# Side-chain replacements in a minibinder against ribosomal protein L22-A

The target was 60S ribosomal protein L22-A from Hanseniaspora.

Target sequence: MAPISARKQKITKTFFIDVSSPVENEIIDSADYVKFLVENIKVEGLKGNLGKAVSVKEENNVVTVVSTVKLSGKYLKYLTKKYLKRASLKEWIRFSSASKVNSYKLSFYQSEQDDVEEEIEEIDVE

Starting binder sequence: GEEEEEEEEELLAMAKYYGEPDFVRVMREDEEEEEEIKRNGRYSKEQLKKMIASLKEYIKKNGAKKILIEYLIYLRKQLQ

Computed backbone of the complex, before any changes:
């Protein structure tokens, strides 16, 4: 019995990660971050196995991840935290939800006194 | 409670699916930090000291930039 090929999902998801803040402040190199994601996203349990299933591109300090296999924002957060730890940024650079679904951003940790409405993680805008 | 057990099972399933053995630990640490900030509206003094120490080490290794010095001053004010 070989159900492997019959189990593949044809769901395409697109994620956006805004890295403008740390890149404009010369703390992160966007190309290095993209390379990290390409090398570390596991498909079928294997690193470096993106093939046609996952695409990672950067333009205008926005990293776009397109996946036809199961991929979650939590996994992208996990990988990003590993990247930040490697770069010694983990303690003060935050990966958080942006205003749109499947959209995220990298930013400095700030207190609530900045009067930022970051808690607007409204999922179902519709 | 029981909701924590269901969330743990979900994180464990993700760890298995992605083949990332430290996934649960990393994500739970992150969730605890975010919940503390949301509950208190600010960082704890211990978290602030950790952030400041990390930032100072980064500046020592990579050089001072205006934005980093301003951020360090901001974090120190939060300790007061």
């Amino acid at each position: 019995m070989a159900p492997i090929s019959a189990r593949k999902q044809k769901i395409t998801k697109t994620f956006f990660i805004d890295v403008s803040s740390p890149v404009e402040n010369e703390i992160i190199d966007s190309a290095d971050y993209v390379k990290f994601l390409v090398e570390n996203i596991k498909v079928e349990g294997l690193k470096g196995n993106l093939g046609k299933a996952v695409s990672v591109k950067e333009e205008n300090n926005v990293v776009t991840v397109v996946s036809t296999v199961k991929l979650s924002g939590k996994y992208l957060k996990y990988l990003t935290k590993k990247y930040l730890k490697r770069a010694s940024l983990k303690e003060w650079i935050r990966f958080s939800s942006a205003s749109k679904v499947n959209s995220y951003k990298l930013s400095f940790y700030q207190s609530e006194q900045d009067d930022v409405e970051e808690e607007i993680e409204e999922i179902d805008v519709e | 409670g029981e909701e924590e057990e269901e969330e743990e099972e979900e994180l464990l399933a993700m760890a298995k699916y992605y083949g990332e053995p430290d996934f649960v630990r990393v994500m739970r640490e992150d969730e605890e930090e975010e919940e503390e900030i949301k509950r208190n509206g600010r960082y704890s003094k211990e978290q602030l000291k950790k952030m400041i120490a990390s930032l100072k080490e980064y500046i020592k290794k990579n050089g001072a930039k205006k934005i980093l010095i301003e951020y360090l001053i901001y974090l120190r004010k939060q300790l007061q």

All structures and binding effects described here were computed, and none was measured.

## Leu11 to Glu, Leu68 to Phe, Tyr74 to Gln

With these replacements in the binder, the predicted binding outlook was far poorer than for the starting design, which remained the baseline. Glu11 gained a salt bridge to target Lys74, and Phe68 kept leucine's contacts with target Ile27 and Trp92. Gln74, however, lost tyrosine's packing against target Gln110 and its hydrogen bonding to Ser111, a plausible cost of the shorter side chain.

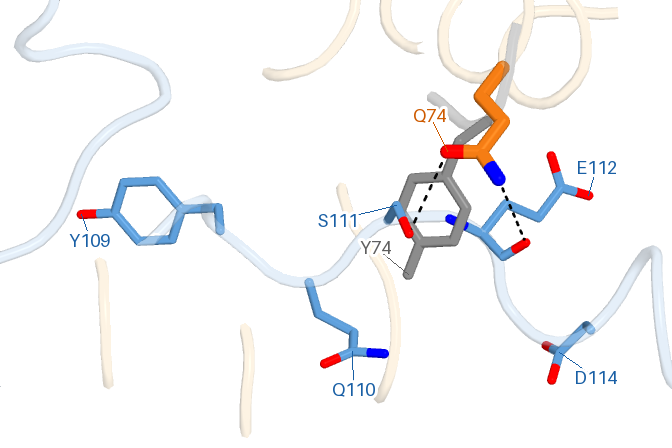
Tyr74 to Gln near target Gln110, Ser111 and Glu112, with the old side chain gray, the new one orange and target residues blue. The close-ups each come from a single predicted structure, whose polar contacts are dashed; some don't hold up in repeat predictions, and the text doesn't count them.

## Lys45 to Arg, Ile67 to Val

This pair was predicted to be indistinguishable from the baseline and was not kept. Neither residue at position 45 held a steady target contact. Valine rested against target Asn25 as isoleucine had, suggesting that the extra carbon was dispensable.

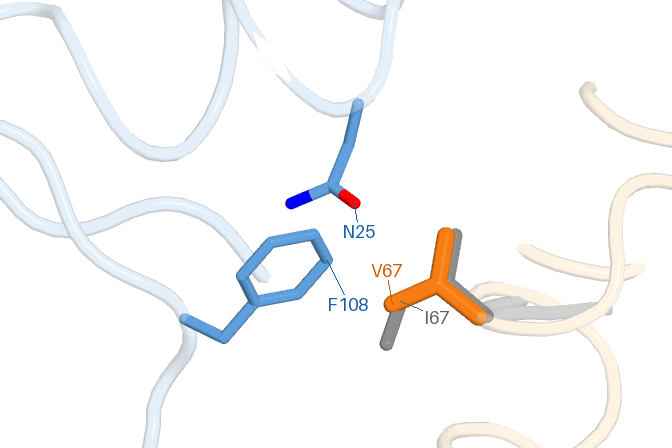
Ile67 to Val beside target Asn25 and Phe108.

## Lys38 to Thr, Leu55 to Tyr, Leu68 to Ala

In the model, this variant seemed to bind less strongly than the baseline. Position 38 stayed clear of the target, and Tyr55 preserved contact with target Trp92. The small Ala68 no longer reached target Ile27, while binder Ser54 lost its hydrogen bond to Trp92. Reshaping the surface around that tryptophan may have loosened the fit.

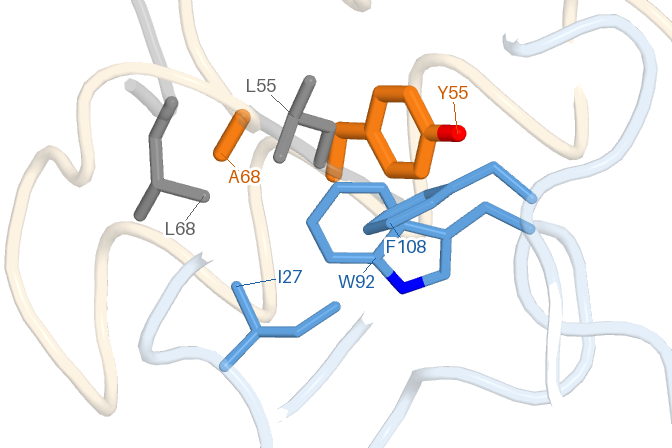
Leu68 to Ala and Leu55 to Tyr around target Ile27, Trp92 and Phe108.

## Lys50 to Ala, Lys65 to Leu

Predicted binding strength fell in this step. Ala50 gave up the contact with target Glu91, and Leu65 could not maintain the salt bridge to target Glu26. Both replacements removed a positive charge from beside an acidic residue, so either could have contributed.

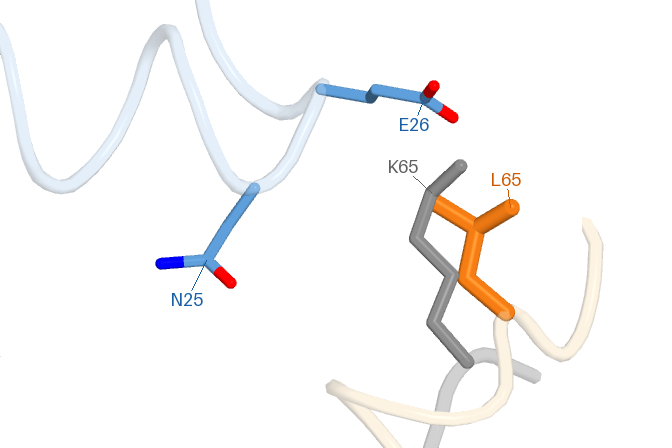
Lys65 to Leu near target Asn25 and Glu26.

## Lys50 to Arg, Ile67 to Val, Glu70 to Ala

Introducing these replacements produced no appreciable shift in predicted binding, and the baseline stood. Arg50 turned a packing contact with target Glu91 into a salt bridge, Val67 added target Phe108 to its contact with Asn25, and Ala70 newly met target Ile120. These additions brought no evident net benefit.

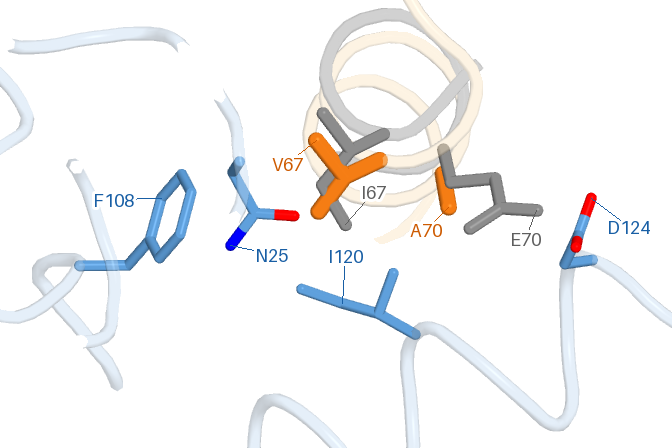
Ile67 to Val and Glu70 to Ala with target Asn25, Phe108 and Ile120.

## Glu33 to Lys, Tyr43 to Arg, Tyr71 to Leu

The computed outlook was neutral, and the variant was set aside. Arg43 stayed against target Tyr109 and paired with Glu112, but approached the like-charged Arg94, as Lys33 did target Lys90. Leu71 kept target Trp92 and reached Gln110, while giving up Phe108 and Tyr109. Gains and losses may have cancelled.

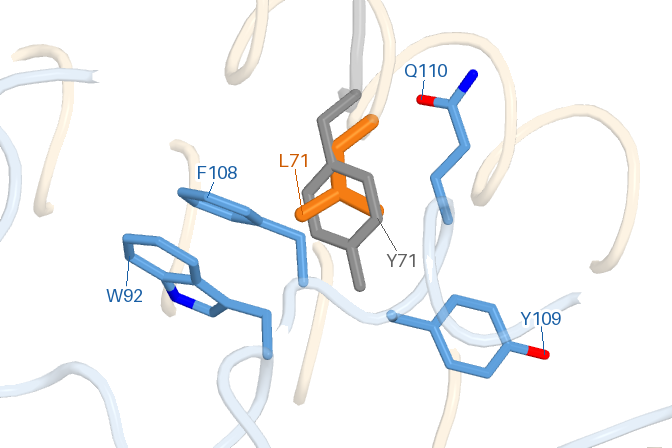
Tyr71 to Leu among target Trp92, Phe108, Tyr109 and Gln110.

## Arg42 to Leu, Tyr43 to Gln, Leu68 to Tyr

This combination was predicted to bind far more loosely than the baseline, and its placement on the target was unreliable. Arg42 had made no steady contact, but Tyr43 had lain against target Tyr109, and Leu68 against Ile27 and Trp92. Losing a ring at one site or crowding the other could have been responsible.

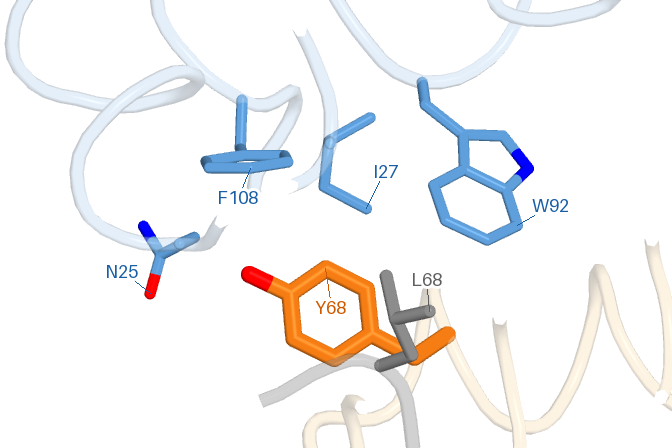
Leu68 to Tyr with target Ile27, Trp92 and Phe108.

## Glu20 to Asp, Phe23 to His, Asp30 to Ala

The modelled variant appeared to bind far less strongly, and its pose shifted. The shorter Asp20 lost glutamate's salt bridge to target Lys42 and hydrogen bonds to Tyr75 and Tyr78. His23 retained only Tyr78 of phenylalanine's partners, losing Lys74 and Tyr75. Ala30 forfeited the salt bridges to target Lys77 and Lys81. This basic, aromatic face apparently needed well-placed acids and nonpolar cover.

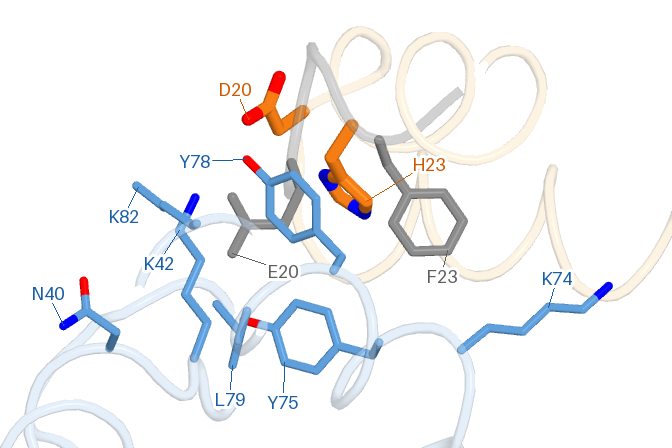
Glu20 to Asp and Phe23 to His facing target Lys42, Lys74, Tyr75 and Tyr78.

## Glu36 to Phe, Tyr43 to Phe

Predicted binding strength grew, and this variant became the baseline. Position 36 made no steady contact before or after. Phe43 extended its packing from target Tyr109 to Gln110 and Ser111, and binder Ile37 also reached Ser111. Removing the hydroxyl may have let the ring settle closer, although an indirect effect of Phe36 could not be excluded.

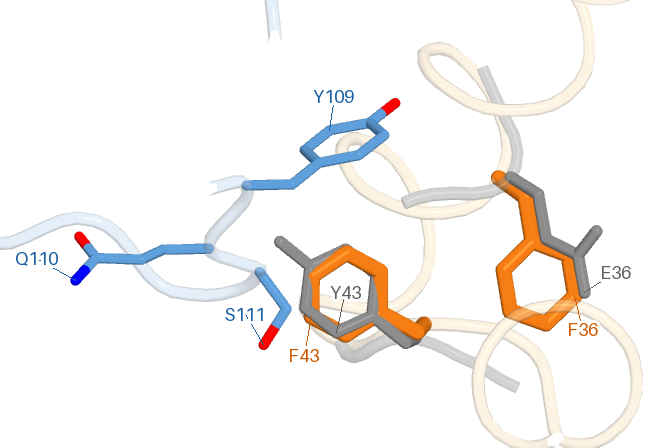
Tyr43 to Phe and Glu36 to Phe, shown with target Tyr109, Gln110 and Ser111.

## Glu9 to Ala, Gln47 to Met, Ile67 to Val

These replacements brought an improvement in predicted binding and were all carried forward. Ala9 lay away from the interface, and Val67 kept the contacts with target Asn25 and Phe108. Whereas Gln47 had only grazed target Tyr109, Met47 packed against it. A flexible nonpolar chain suits an aromatic ring, making methionine the likeliest contributor.

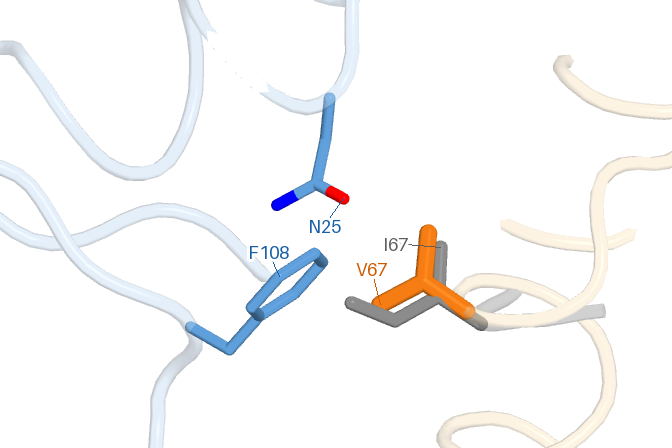
Ile67 to Val against target Asn25 and Phe108.

## Val26 to Glu, Phe43 to Tyr, Val67 to Phe

The predicted outlook was strongly negative relative to the new baseline. Glu26 kept contact with target Tyr78 but lost Lys81, forming no salt bridge to it. Tyr43 withdrew from target Gln110 and Ser111, reversing the earlier gain. Phe67 kept valine's partners, but neighbouring Leu68 lost target Phe108, perhaps through crowding.

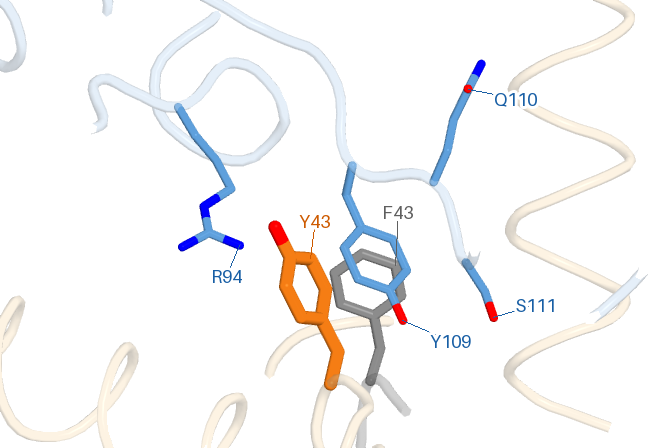
Phe43 to Tyr near target Tyr109, Gln110 and Ser111.

## Leu68 to Asp, Gln78 to Thr

This variant was predicted to be a looser binder than the baseline, with an altered pose. Asp68 abandoned leucine's packing on target Trp92 and Phe108, consistent with the cost of placing a charge against aromatic rings. The shorter Thr78 lost the hydrogen bond to target Ser111.

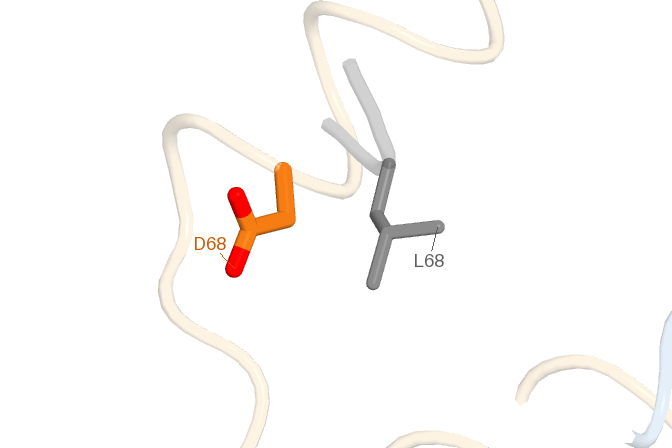
Leu68 to Asp, with the old binder laid onto the new pose and no target residue close enough to draw.

## Tyr18 to Ile, Glu20 to Met

Modelled binding seemed far weaker, and no dependable pose emerged. Tyr18 had packed against target Leu71 and Tyr75 and hydrogen-bonded to the Ser72 backbone. Glu20 had engaged target Lys42, Tyr75, Tyr78 and Lys82. Nonpolar side chains could not reproduce those polar interactions, which probably helped to orient the binder.

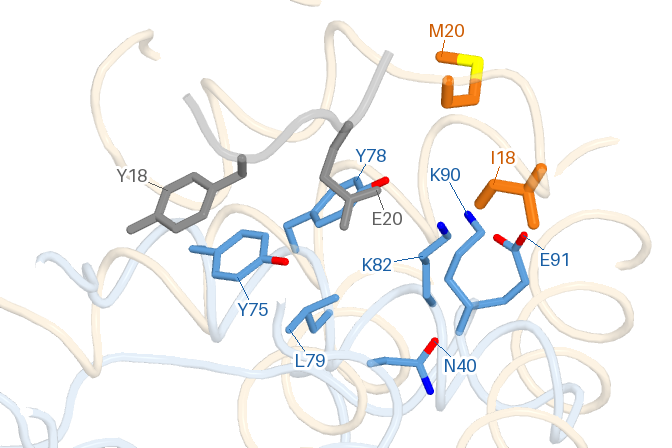
Glu20 to Met and Tyr18 to Ile, laid onto the earlier pose near target Tyr75, Tyr78 and Lys82.

## Asp30 to Glu, Ile37 to Thr, Ser54 to Val

Predicted binding strength shrank sharply. Glu30 preserved the salt bridges to target Lys77 and Lys81, so the cause more likely lay elsewhere. The more polar Thr37 lost contact with target Tyr109, and Val54, lacking a hydroxyl, lost the hydrogen bonds to target Trp92 and the Ser88 backbone.

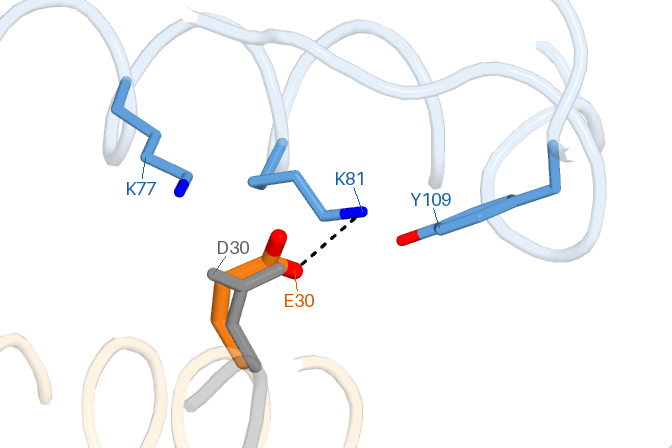
Asp30 to Glu beside target Lys77 and Lys81.

## Lys49 to Leu, Lys50 to Arg, Arg76 to Tyr

Introducing this set improved predicted binding, and it became the baseline. Lys50 had by now only brushed target Glu91, whereas Arg50 packed against it and formed a salt bridge. The same bridge had earlier accompanied a neutral result, so Leu49 and Tyr76 may have contributed, although neither position had steady target contacts.

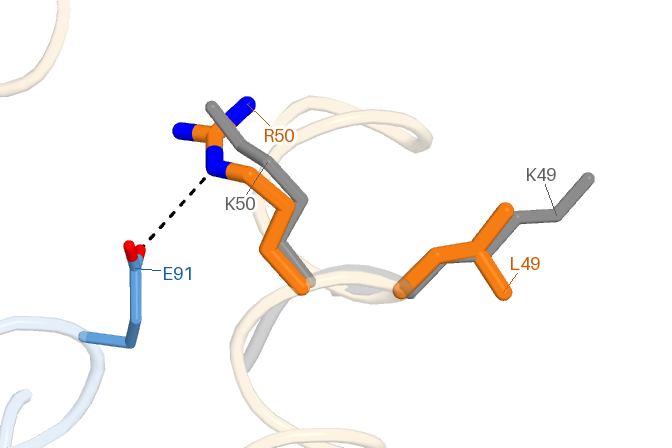
Lys50 to Arg and Lys49 to Leu, shown with target Glu91.

## Glu3 to Gln, Glu34 to Arg, Gln78 to Glu

The computed outlook was much worse, and the binder could not be placed with confidence. Glu3 had made no steady contact, and Gln78 had hydrogen-bonded to target Ser111. Glu34 had formed a salt bridge with target Arg94, so reversing its charge plausibly turned attraction into repulsion.

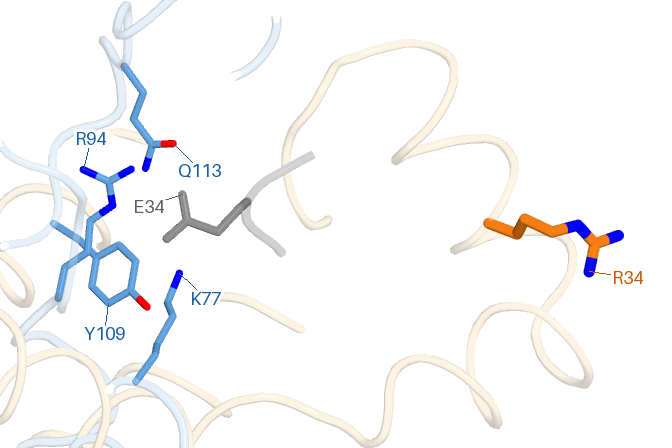
Glu34 to Arg, laid onto the earlier pose near target Lys77 and Arg94.

## Val26 to Ile, Arg50 to Tyr, Leu68 to Met

This variant was predicted to bind far more loosely than the baseline. Ile26 added target Lys82 to its contacts with Tyr78 and Lys81, but Tyr50 lost the salt bridge to Glu91, and Met68 exchanged target Phe108 for Ile27. Binder Met47 and Met51 also left target Tyr109, suggesting a wider disturbance of the packing.

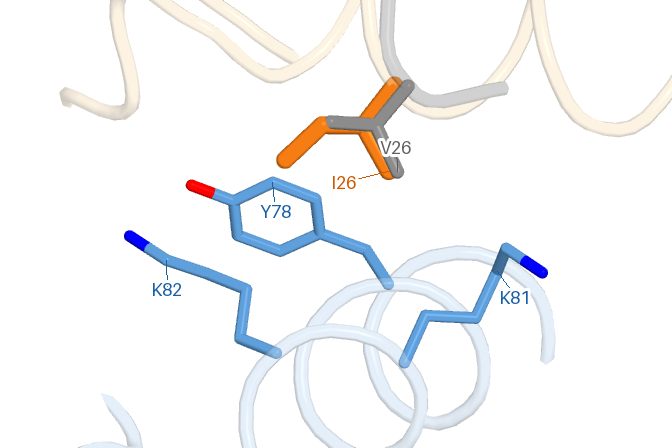
Val26 to Ile against target Tyr78, Lys81 and Lys82.

## The final design and the target's preferences

The best design carried Glu9 to Ala, Glu36 to Phe, Tyr43 to Phe, Gln47 to Met, Lys49 to Leu, Lys50 to Arg, Ile67 to Val and Arg76 to Tyr. It was predicted to bind far better than the starting design, with a confidently modelled interface.

Final binder sequence: GEEEEEEEAELLAMAKYYGEPDFVRVMREDEEEEEFIKRNGRFSKEMLLRMIASLKEYIKKNGAKKVLIEYLIYLYKQLQ

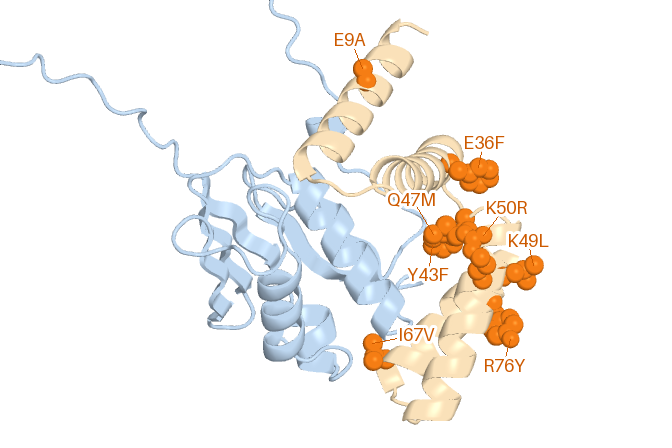
The final complex, with the target pale blue, the binder pale orange and side chains that differ from the start as orange spheres.

Because replacements were always made together, preferences at single positions remained inferences. On the target face bearing Lys42, Tyr75, Lys77, Tyr78 and Lys81, the predictions favored aromatic binder residues at 18 and 23, glutamate at 20 and an acid at 30. Around target Trp92, Phe108 and Tyr109, they favored nonpolar packing from binder Ile37, Phe43, Met47 and Leu68, with valine or isoleucine at 67. At the edges of that patch, they favored binder Glu34 opposite target Arg94, Arg50 opposite Glu91, Ser54 bonding to Trp92, and Tyr74 and Gln78 bonding to Ser111.

The predictions argued against shortening or neutralizing binder Glu20, placing a positive charge at 34, removing the one at 50, or losing the hydroxyl at 54. They also argued against changing Leu68, since every variant that did so fared worse, whether the new side chain was small, aromatic, flexible or charged.